Scientist: The target is ribosomal silencing factor RsfS from Desulfomicrobiaceae.

Target sequence: MENKMQEIVAWLDGKKGQDIVAMDVSGHTSLCDVVILVTALSARHAQAMAEDLGLYFRQHGWPVLGVEGMALGEWVLLDGGDVVVHVFVDEVRQRYNLEGMYAQAPRLWPRP

Starting minibinder sequence: MSEERRELGEEIRENLAEVWEDIEDIAEEAEENGEELTEETEREMDRLFRQLREVLREWFEGPEERQ

Structure prediction before any mutation:
Amino acid sequence: MENKMQEIVAWLDGKKGQDIVAMDVSGHTSLCDVVILVTALSARHAQAMAEDLGLYFRQHGWPVLGVEGMALGEWVLLDGGDVVVHVFVDEVRQRYNLEGMYAQAPRLWPRP
Amino acid sequence: MSEERRELGEEIRENLAEVWEDIEDIAEEAEENGEELTEETEREMDRLFRQLREVLREWFEGPEERQ
């Protein structure tokens, strides 16, 4: 899991994703193990990054169980089963503060 | 174990999809009319995004939090 998380984070950074955070949620739920948050530069960038992220998962043989929010592009969720990636524009990320919801989960990235 | 995780996950995913569909319908209608979002539409979008956050809370809390 840590290698998978690190590969995804490096990939997102390479796509110009901003403020990448990964959290270990396995102690709080059995539905997934890692949640990753990333800020896109625009809704169009979020859409492109999420689409490419889905292809990247499939190229690694990782499942893609669902993608939500692609049409608007302000908040896109890629459900990879054991890893869930949220792609936001900054305004939406700040306003709805998912990081606060996950505050009790150990942070895997950036390293504390 | 695996079957239970899959079934609960599917229900939550369906709820997410329904909320996101509502969000996207509103945004699509506004775009088709060539309009900026009105205050009323923005308020409804905010409500739906907050609802989405609550569905995600259920995902995060999962079966382990339901006593």

Colleague: Every structure here, and every gain, loss or tie in binding, is a computed estimate rather than a measurement.

Scientist: The first trial makes R50Q and E61D in the binder's second helix. R50 rests on target Y96, near the like charge of target R95, while E61 grazes target H28. Does the pair compromise predicted binding?

Colleague: No, it matches the starting design, which remains the current lead. Q50 still rests on Y96, and D61 still grazes H28. Removing the apparent repulsion brings no net benefit.

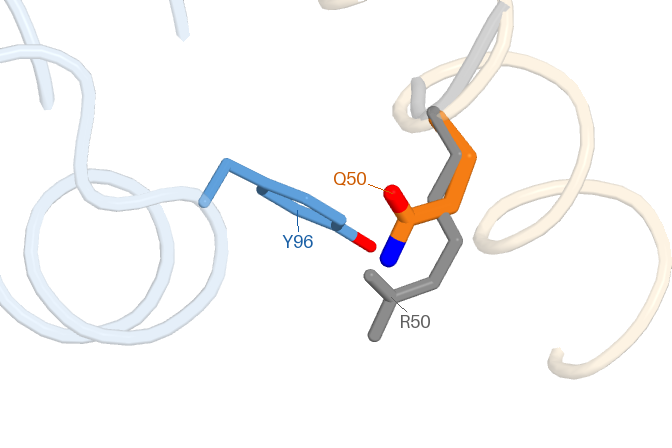
R50Q beside target Y96, with the old side chain gray, the new one orange and target residues blue. These views use one predicted model apiece and draw its polar contacts as dashes; the text goes by what most predictions agree on, which may be fewer bonds.

Scientist: Take L8I in the first helix and E65R in the second. L8 lies against target L31, and E65 has no stable partner. Does this variant show enhanced affinity in the model?

Colleague: No, it is comparable, so neither mutation is kept. Neither new residue holds a steady target contact, which suggests the leucine's contact is dispensable.

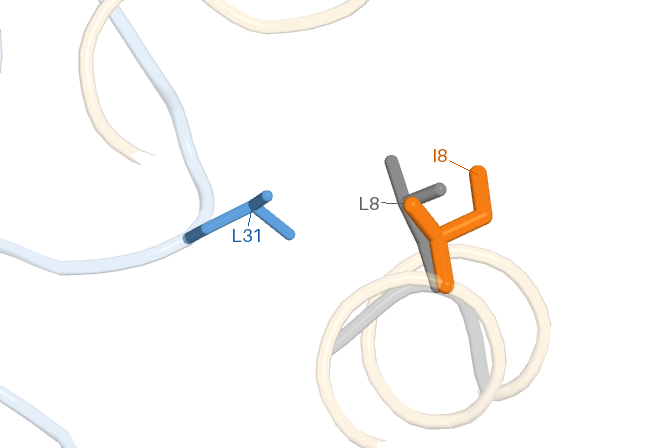
L8I beside target L31.

Scientist: In the second helix, W59 packs against target L31, D79 and V84, and its backbone hydrogen-bonds to target T29. Does W59G make a weaker binder?

Colleague: It is predicted to be stronger, in fact, and becomes the current lead. Glycine keeps the backbone bond but gives up the ring's contacts. Binder I12 now reaches L31, and binder R13 and R5 bond to the backbones of L31 and T29. Removing the bulky ring may let this target loop settle against the first helix.

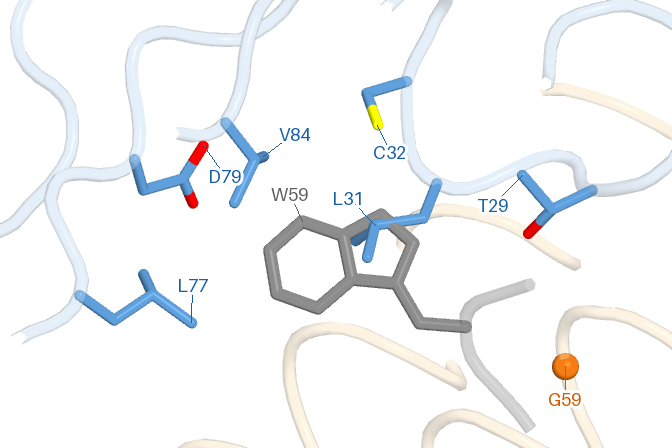
W59G with target T29, L31, D79 and V84.

Scientist: In that first helix, R5 bonds to the backbone of target T29, touches S30 and forms a salt bridge with D33. Binder L16 sits against target L31. What would you expect from R5S with L16V?

Colleague: Expect weaker binding, so the current lead stands. S5 hydrogen-bonds to S30 but loses the salt bridge, and V16 only brushes target L77. Both shorter side chains give up contacts, and either could be responsible.

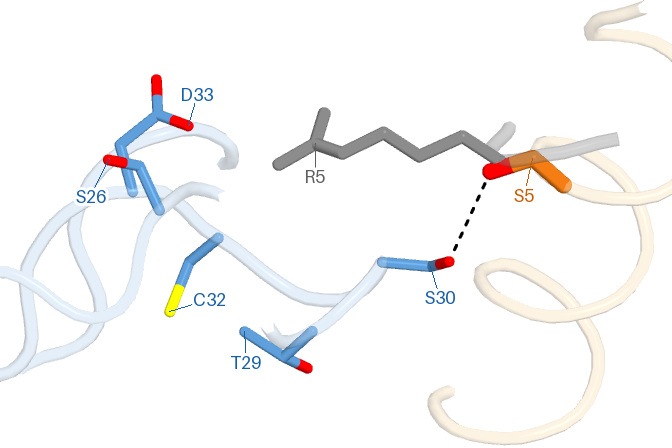
R5S with target T29, S30 and D33.

Scientist: E31, in the binder's first helix, has no steady partner, while D46, in the second, hydrogen-bonds to target Y96. Is the E31M and D46L variant predicted to bind more strongly?

Colleague: No, it appears to bind more weakly and is dropped. M31 gains contact with target A71 and L72. L46 lies against target R95 and bonds to Y96 through its backbone, while binder R50 leaves Y96. Losing the carboxylate there may outweigh the added nonpolar contact, though the mutations aren't separated.

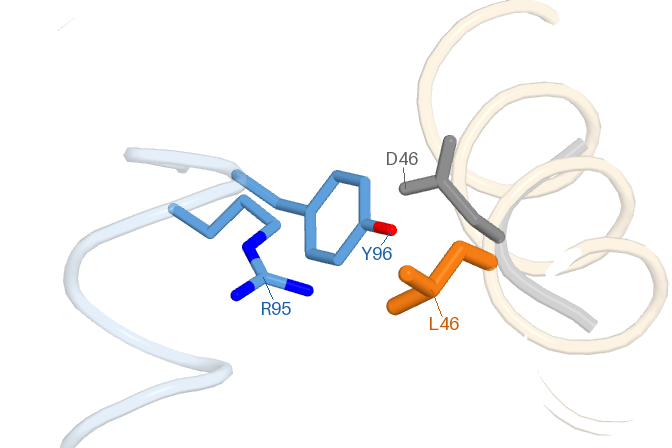
D46L with target R95 and Y96.

Scientist: Consider W20Y in the first helix and P63Y in the second. W20 lies across target E68, G69, W75 and L77, and P63 makes no lasting contact. Compared with the current lead, does predicted binding improve?

Colleague: Yes, greatly, and both mutations carry forward. Y20 covers much the same patch and adds hydrogen bonds to W75, including its backbone. Y63 lies along the target loop from G27 to S30, and binder E24 gains contacts with target A71 and L72. Tyrosine offers both a flat ring and a hydroxyl, which may suit these partly polar surfaces, but the credit can't be divided.

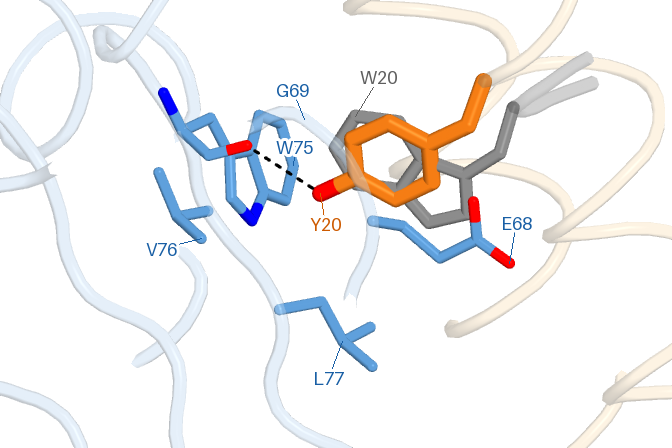
W20Y with target E68, G69, W75 and L77.

Scientist: A17, in the first helix, skims target E68, and F60, in the second, contacts target H28 and Y102. Do A17R and F60V compromise modelled binding?

Colleague: No, they improve it, and this becomes the current lead. R17 still only skims E68. V60 contacts target M101 and Y102, binder L56 also reaches M101, and binder Y63 bonds to the backbone of target S26. The smaller valine may let the helix fit more snugly, although an effect of R17 can't be excluded.

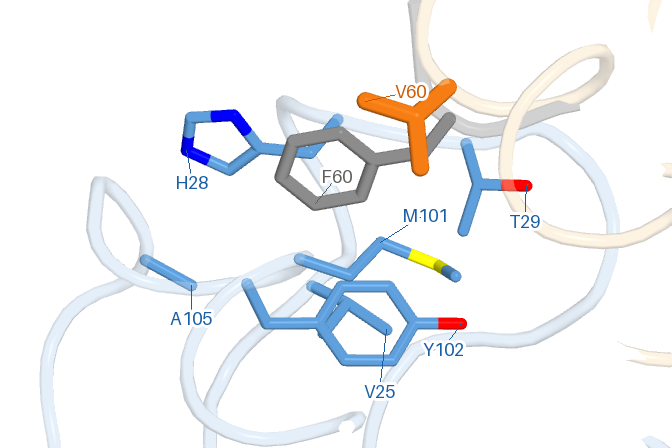
F60V with target H28, M101 and Y102.

Scientist: G9, in the first helix, just brushes target S30 and L31. E42, in the second, has no regular partner. Does G9A with E42R enhance predicted affinity?

Colleague: No, it is comparable, and neither is kept. A9 makes the same light contact, and R42 forms a salt bridge with target E74. An exposed ion pair often gains little because it competes with water, which may apply here.

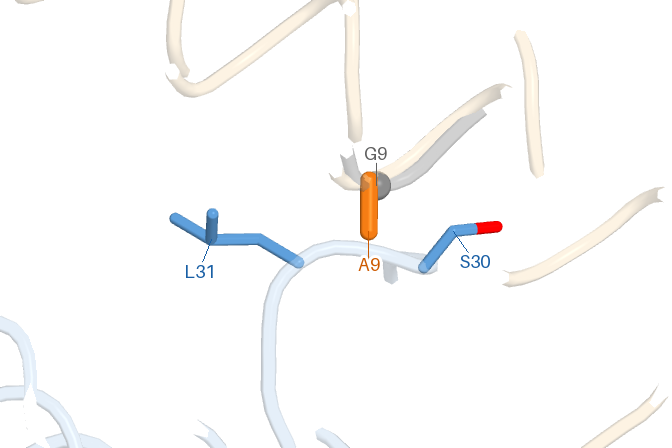
G9A with target S30 and L31.

Scientist: Binder G59 now lightly touches target H28 and T29. Does G59N make a weaker binder?

Colleague: Yes, the prediction is weaker, so glycine stays. N59 touches the same residues just as lightly, and binder V60 loses target M101. Since glycine also outperforms tryptophan, this spot seems to favor having no side chain.

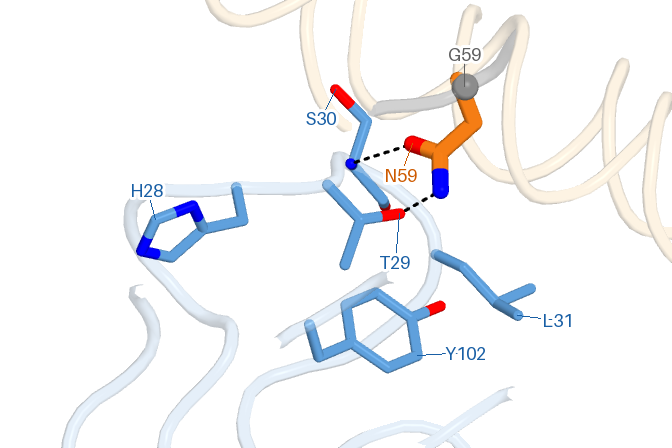
G59N with target H28, T29 and L31.

Scientist: Binder R50 still rests on target Y96. What would you expect from reversing its charge with R50D?

Colleague: Expect roughly unchanged binding, so the current lead holds. D50 hardly reaches Y96, and binder D46 now bonds to that tyrosine through its backbone instead. Neither the charge nor the packing at position 50 seems to matter much.

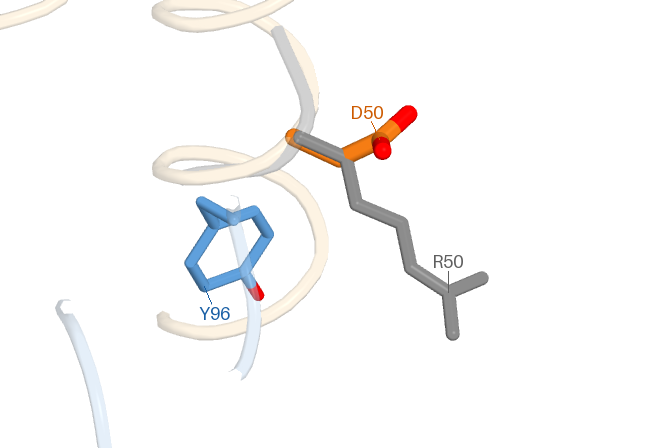
R50D beside target Y96.

Scientist: In the second helix, D46 hydrogen-bonds to target Y96 and R57 leans on target M101. Is D46R with R57V predicted to bind more strongly?

Colleague: No, it appears to bind far more weakly and is discarded. V57 keeps the M101 contact, but R46 brings a positive charge near target R95, and binder R50 loses Y96. Repulsion could contribute, as could valine's poor fit in a helix. Both trials replacing D46 lose ground, though each includes another mutation.

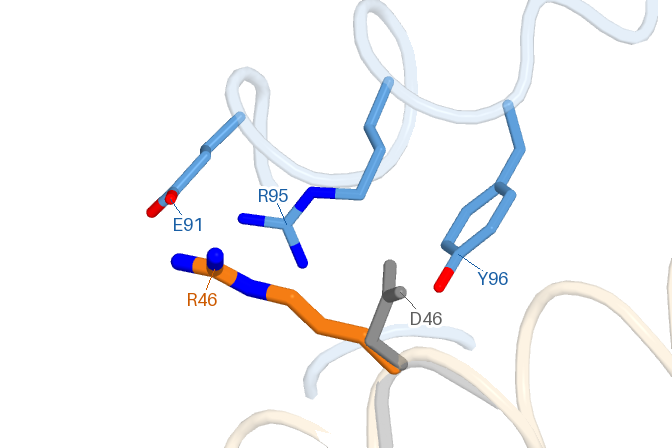
D46R with target E91, R95 and Y96.

Scientist: Now pair E24D with R50D. E24, in the first helix, touches target G69 and A71 and bonds to the backbone of M70, A71 and L72. R50 rests on target Y96. Does predicted binding improve over the current lead?

Colleague: No, it is on a par, and the pair isn't kept. D50 again hardly reaches Y96. D24 keeps the A71 contact but loses the backbone bonds and sits near the negative charge of target E68. Binder I23 gains contact with L72, perhaps compensating, but the contacts don't fully explain the tie.

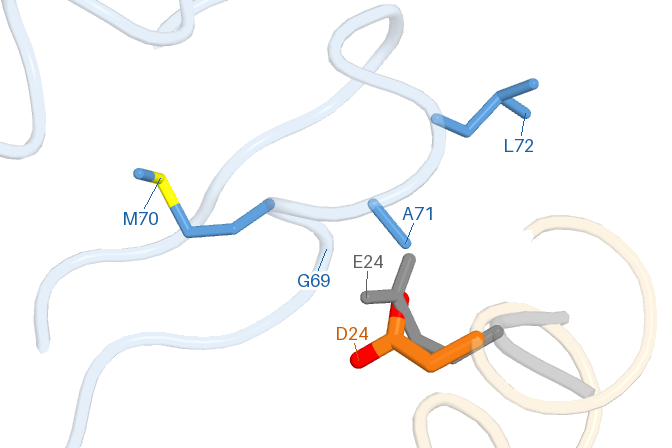
E24D with target G69, M70, A71 and L72.

Scientist: R13, in the first helix, forms a salt bridge with target D79, bonds to the backbone of L31, and packs against both and L65. Binder V60 contacts target M101 and Y102. Do R13F and V60H compromise modelled binding?

Colleague: Yes, severely, so the current lead stays. F13 packs against target L31, D79 and V84 but can make neither polar interaction. H60 leaves M101 and Y102 to bond with the backbone of target H28. Covering D79 without a charged partner is plausibly costly, though both sites change at once.

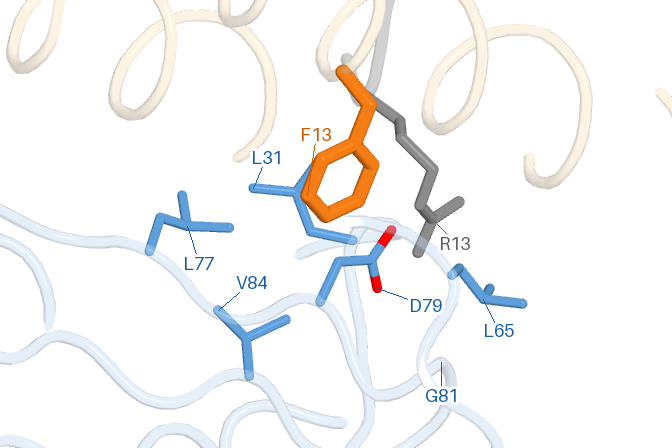
R13F with target L31, L65, D79 and V84.

Scientist: I23, in the first helix, grazes target L72, and binder R50 rests on target Y96. Does I23Y with R50M enhance predicted affinity?

Colleague: No, it is diminished, and both are dropped. M50 keeps the Y96 contact. Y23 packs against target G69, A71 and L72 and adds backbone bonds there, but binder Y20 loses its bonds to target W75 and its contact with L77. Because position 50 tolerates other changes, I suspect the new ring disturbs Y20.

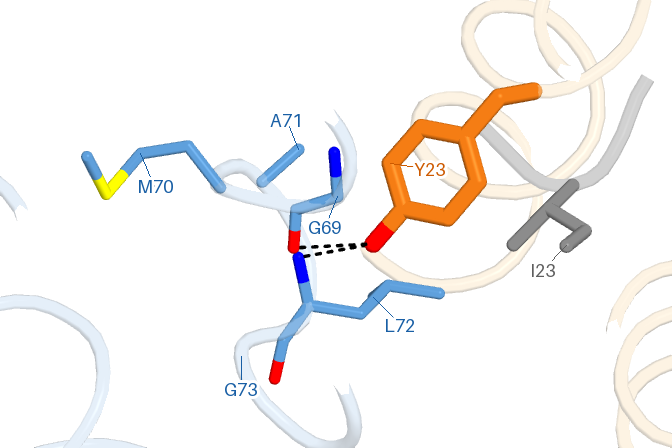
I23Y with target G69, A71 and L72.

Scientist: Take I23V with R57L, where I23 grazes target L72 and R57 leans on target M101. Does that make a weaker binder?

Colleague: It is predicted to be equivalent, so the current lead is unchanged. V23 and L57 preserve those contacts. Arginine's hydrocarbon stretch may be all that M101 needs, and leucine can supply something similar.

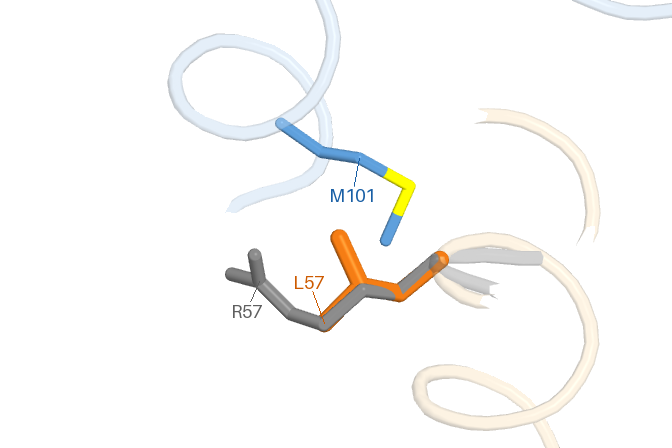
R57L beside target M101.

Scientist: Binder G9 brushes target S30 and L31. What would you expect from G9F?

Colleague: Expect much weaker binding, so glycine is retained. F9 packs against both residues, but binder R13 loses its backbone bond to L31 and its packing on L31 and D79. Alanine seems to fit here, whereas a ring probably crowds the arginine out of position.

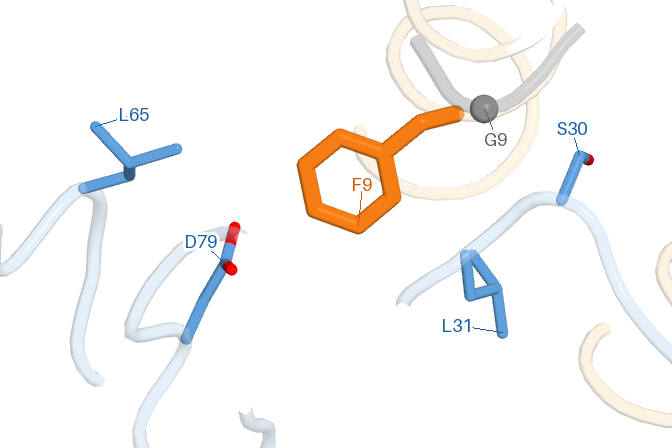
G9F with target S30, L31 and D79.

Scientist: Binder L8 now skims target S30. Binder Y20 covers target E68, G69, W75 and L77 and hydrogen-bonds to W75. Is L8V with Y20R predicted to bind more strongly?

Colleague: No, it appears far weaker and isn't kept. V8 packs against S30, but R20 retains only E68, and binder E24 and F49 lose target A71 and L72, respectively. Position 8 tolerates isoleucine, so losing the aromatic ring is the likelier cause.

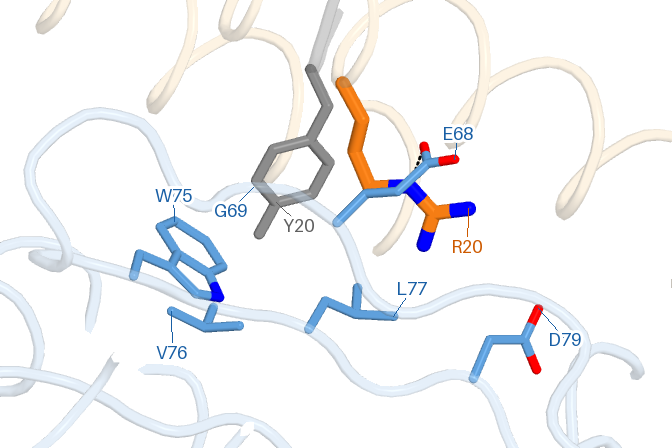
Y20R with target E68, G69, W75 and L77.

Scientist: Binder R5 and R13 form salt bridges with target D33 and D79, respectively, and both bond to the backbone of the loop around target S30. Do R5S and R13N together improve predicted binding over the current lead?

Colleague: No, it declines sharply, and both arginines stay. The variant has no reliably predicted placement on the target, so its contacts can't be described. Removing both charged anchors may leave the first helix poorly held.

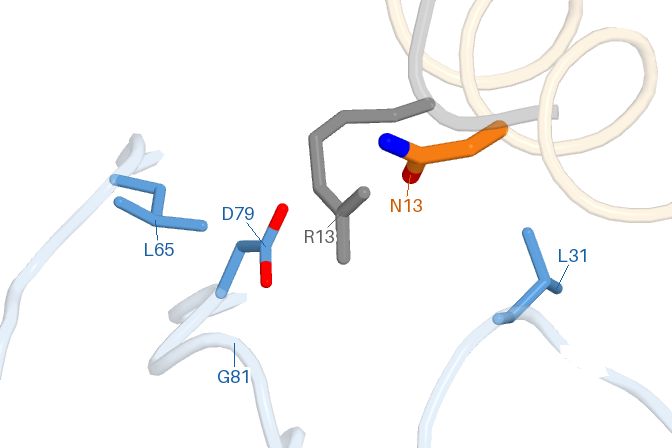
R13N with target L31, L65 and D79.

Scientist: Suppose R13N comes with R50F instead. R13 engages target L31, L65 and D79, and R50 rests on target Y96. Does that compromise modelled binding?

Colleague: Yes, heavily, and the pair is dropped. F50 keeps the Y96 contact, while the short, neutral N13 hardly reaches L31 or D79. Every trial replacing R13 fares much worse, which points to that arginine, although it is never changed alone.

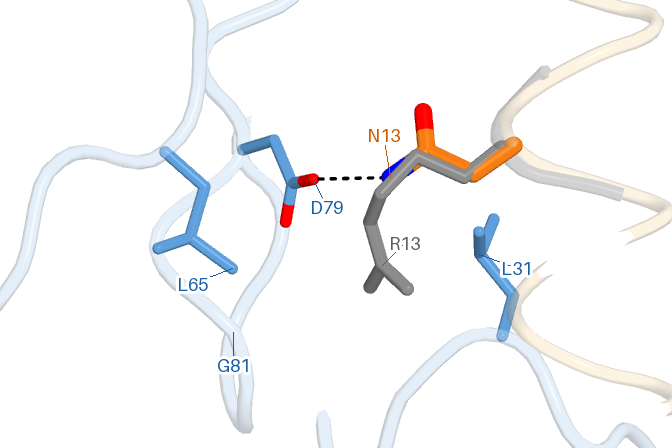
R13N near target L31 and D79.

Scientist: Which design is best overall?

Colleague: The one carrying W59G, W20Y, P63Y, A17R and F60V. It is predicted to bind far better than the start, with a confidently modelled interface.

Final sequence: MSEERRELGEEIRENLREVYEDIEDIAEEAEENGEELTEETEREMDRLFRQLREVLREGVEGYEERQ

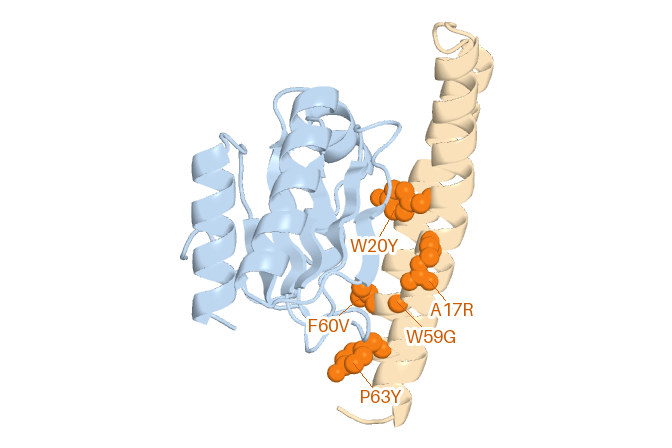
The final complex, with the target pale blue, the binder pale orange and side chains that differ from the start as orange spheres.

Scientist: What does this target want from a binder?

Colleague: The predictions favor long, positive side chains at binder positions 13 and, less certainly, 5, pairing with target D79 and D33 and bonding to the loop backbone at L31 and T29. That loop also seems to need room, with glycine at binder position 59 and glycine or alanine at 9.

They favor tyrosine at binder position 20, against target W75 and L77, and at 63, along target G27 to T29, though these two are only introduced together. Valine suits binder position 60, beside target M101 and Y102, and aspartate appears preferable at 46, near target R95 and Y96. Binder F49, L52 and L56 add nonpolar packing around target W75 and L98, but no trial varies them. Binder positions 8, 24, 50 and 57 tolerate some change.

The predictions argue against bulk at binder positions 9 and 59, and probably against a large ring at 23, arginine at 20 or 46, or giving up R13. Added contacts tend to count against a design when they displace R13 or Y20.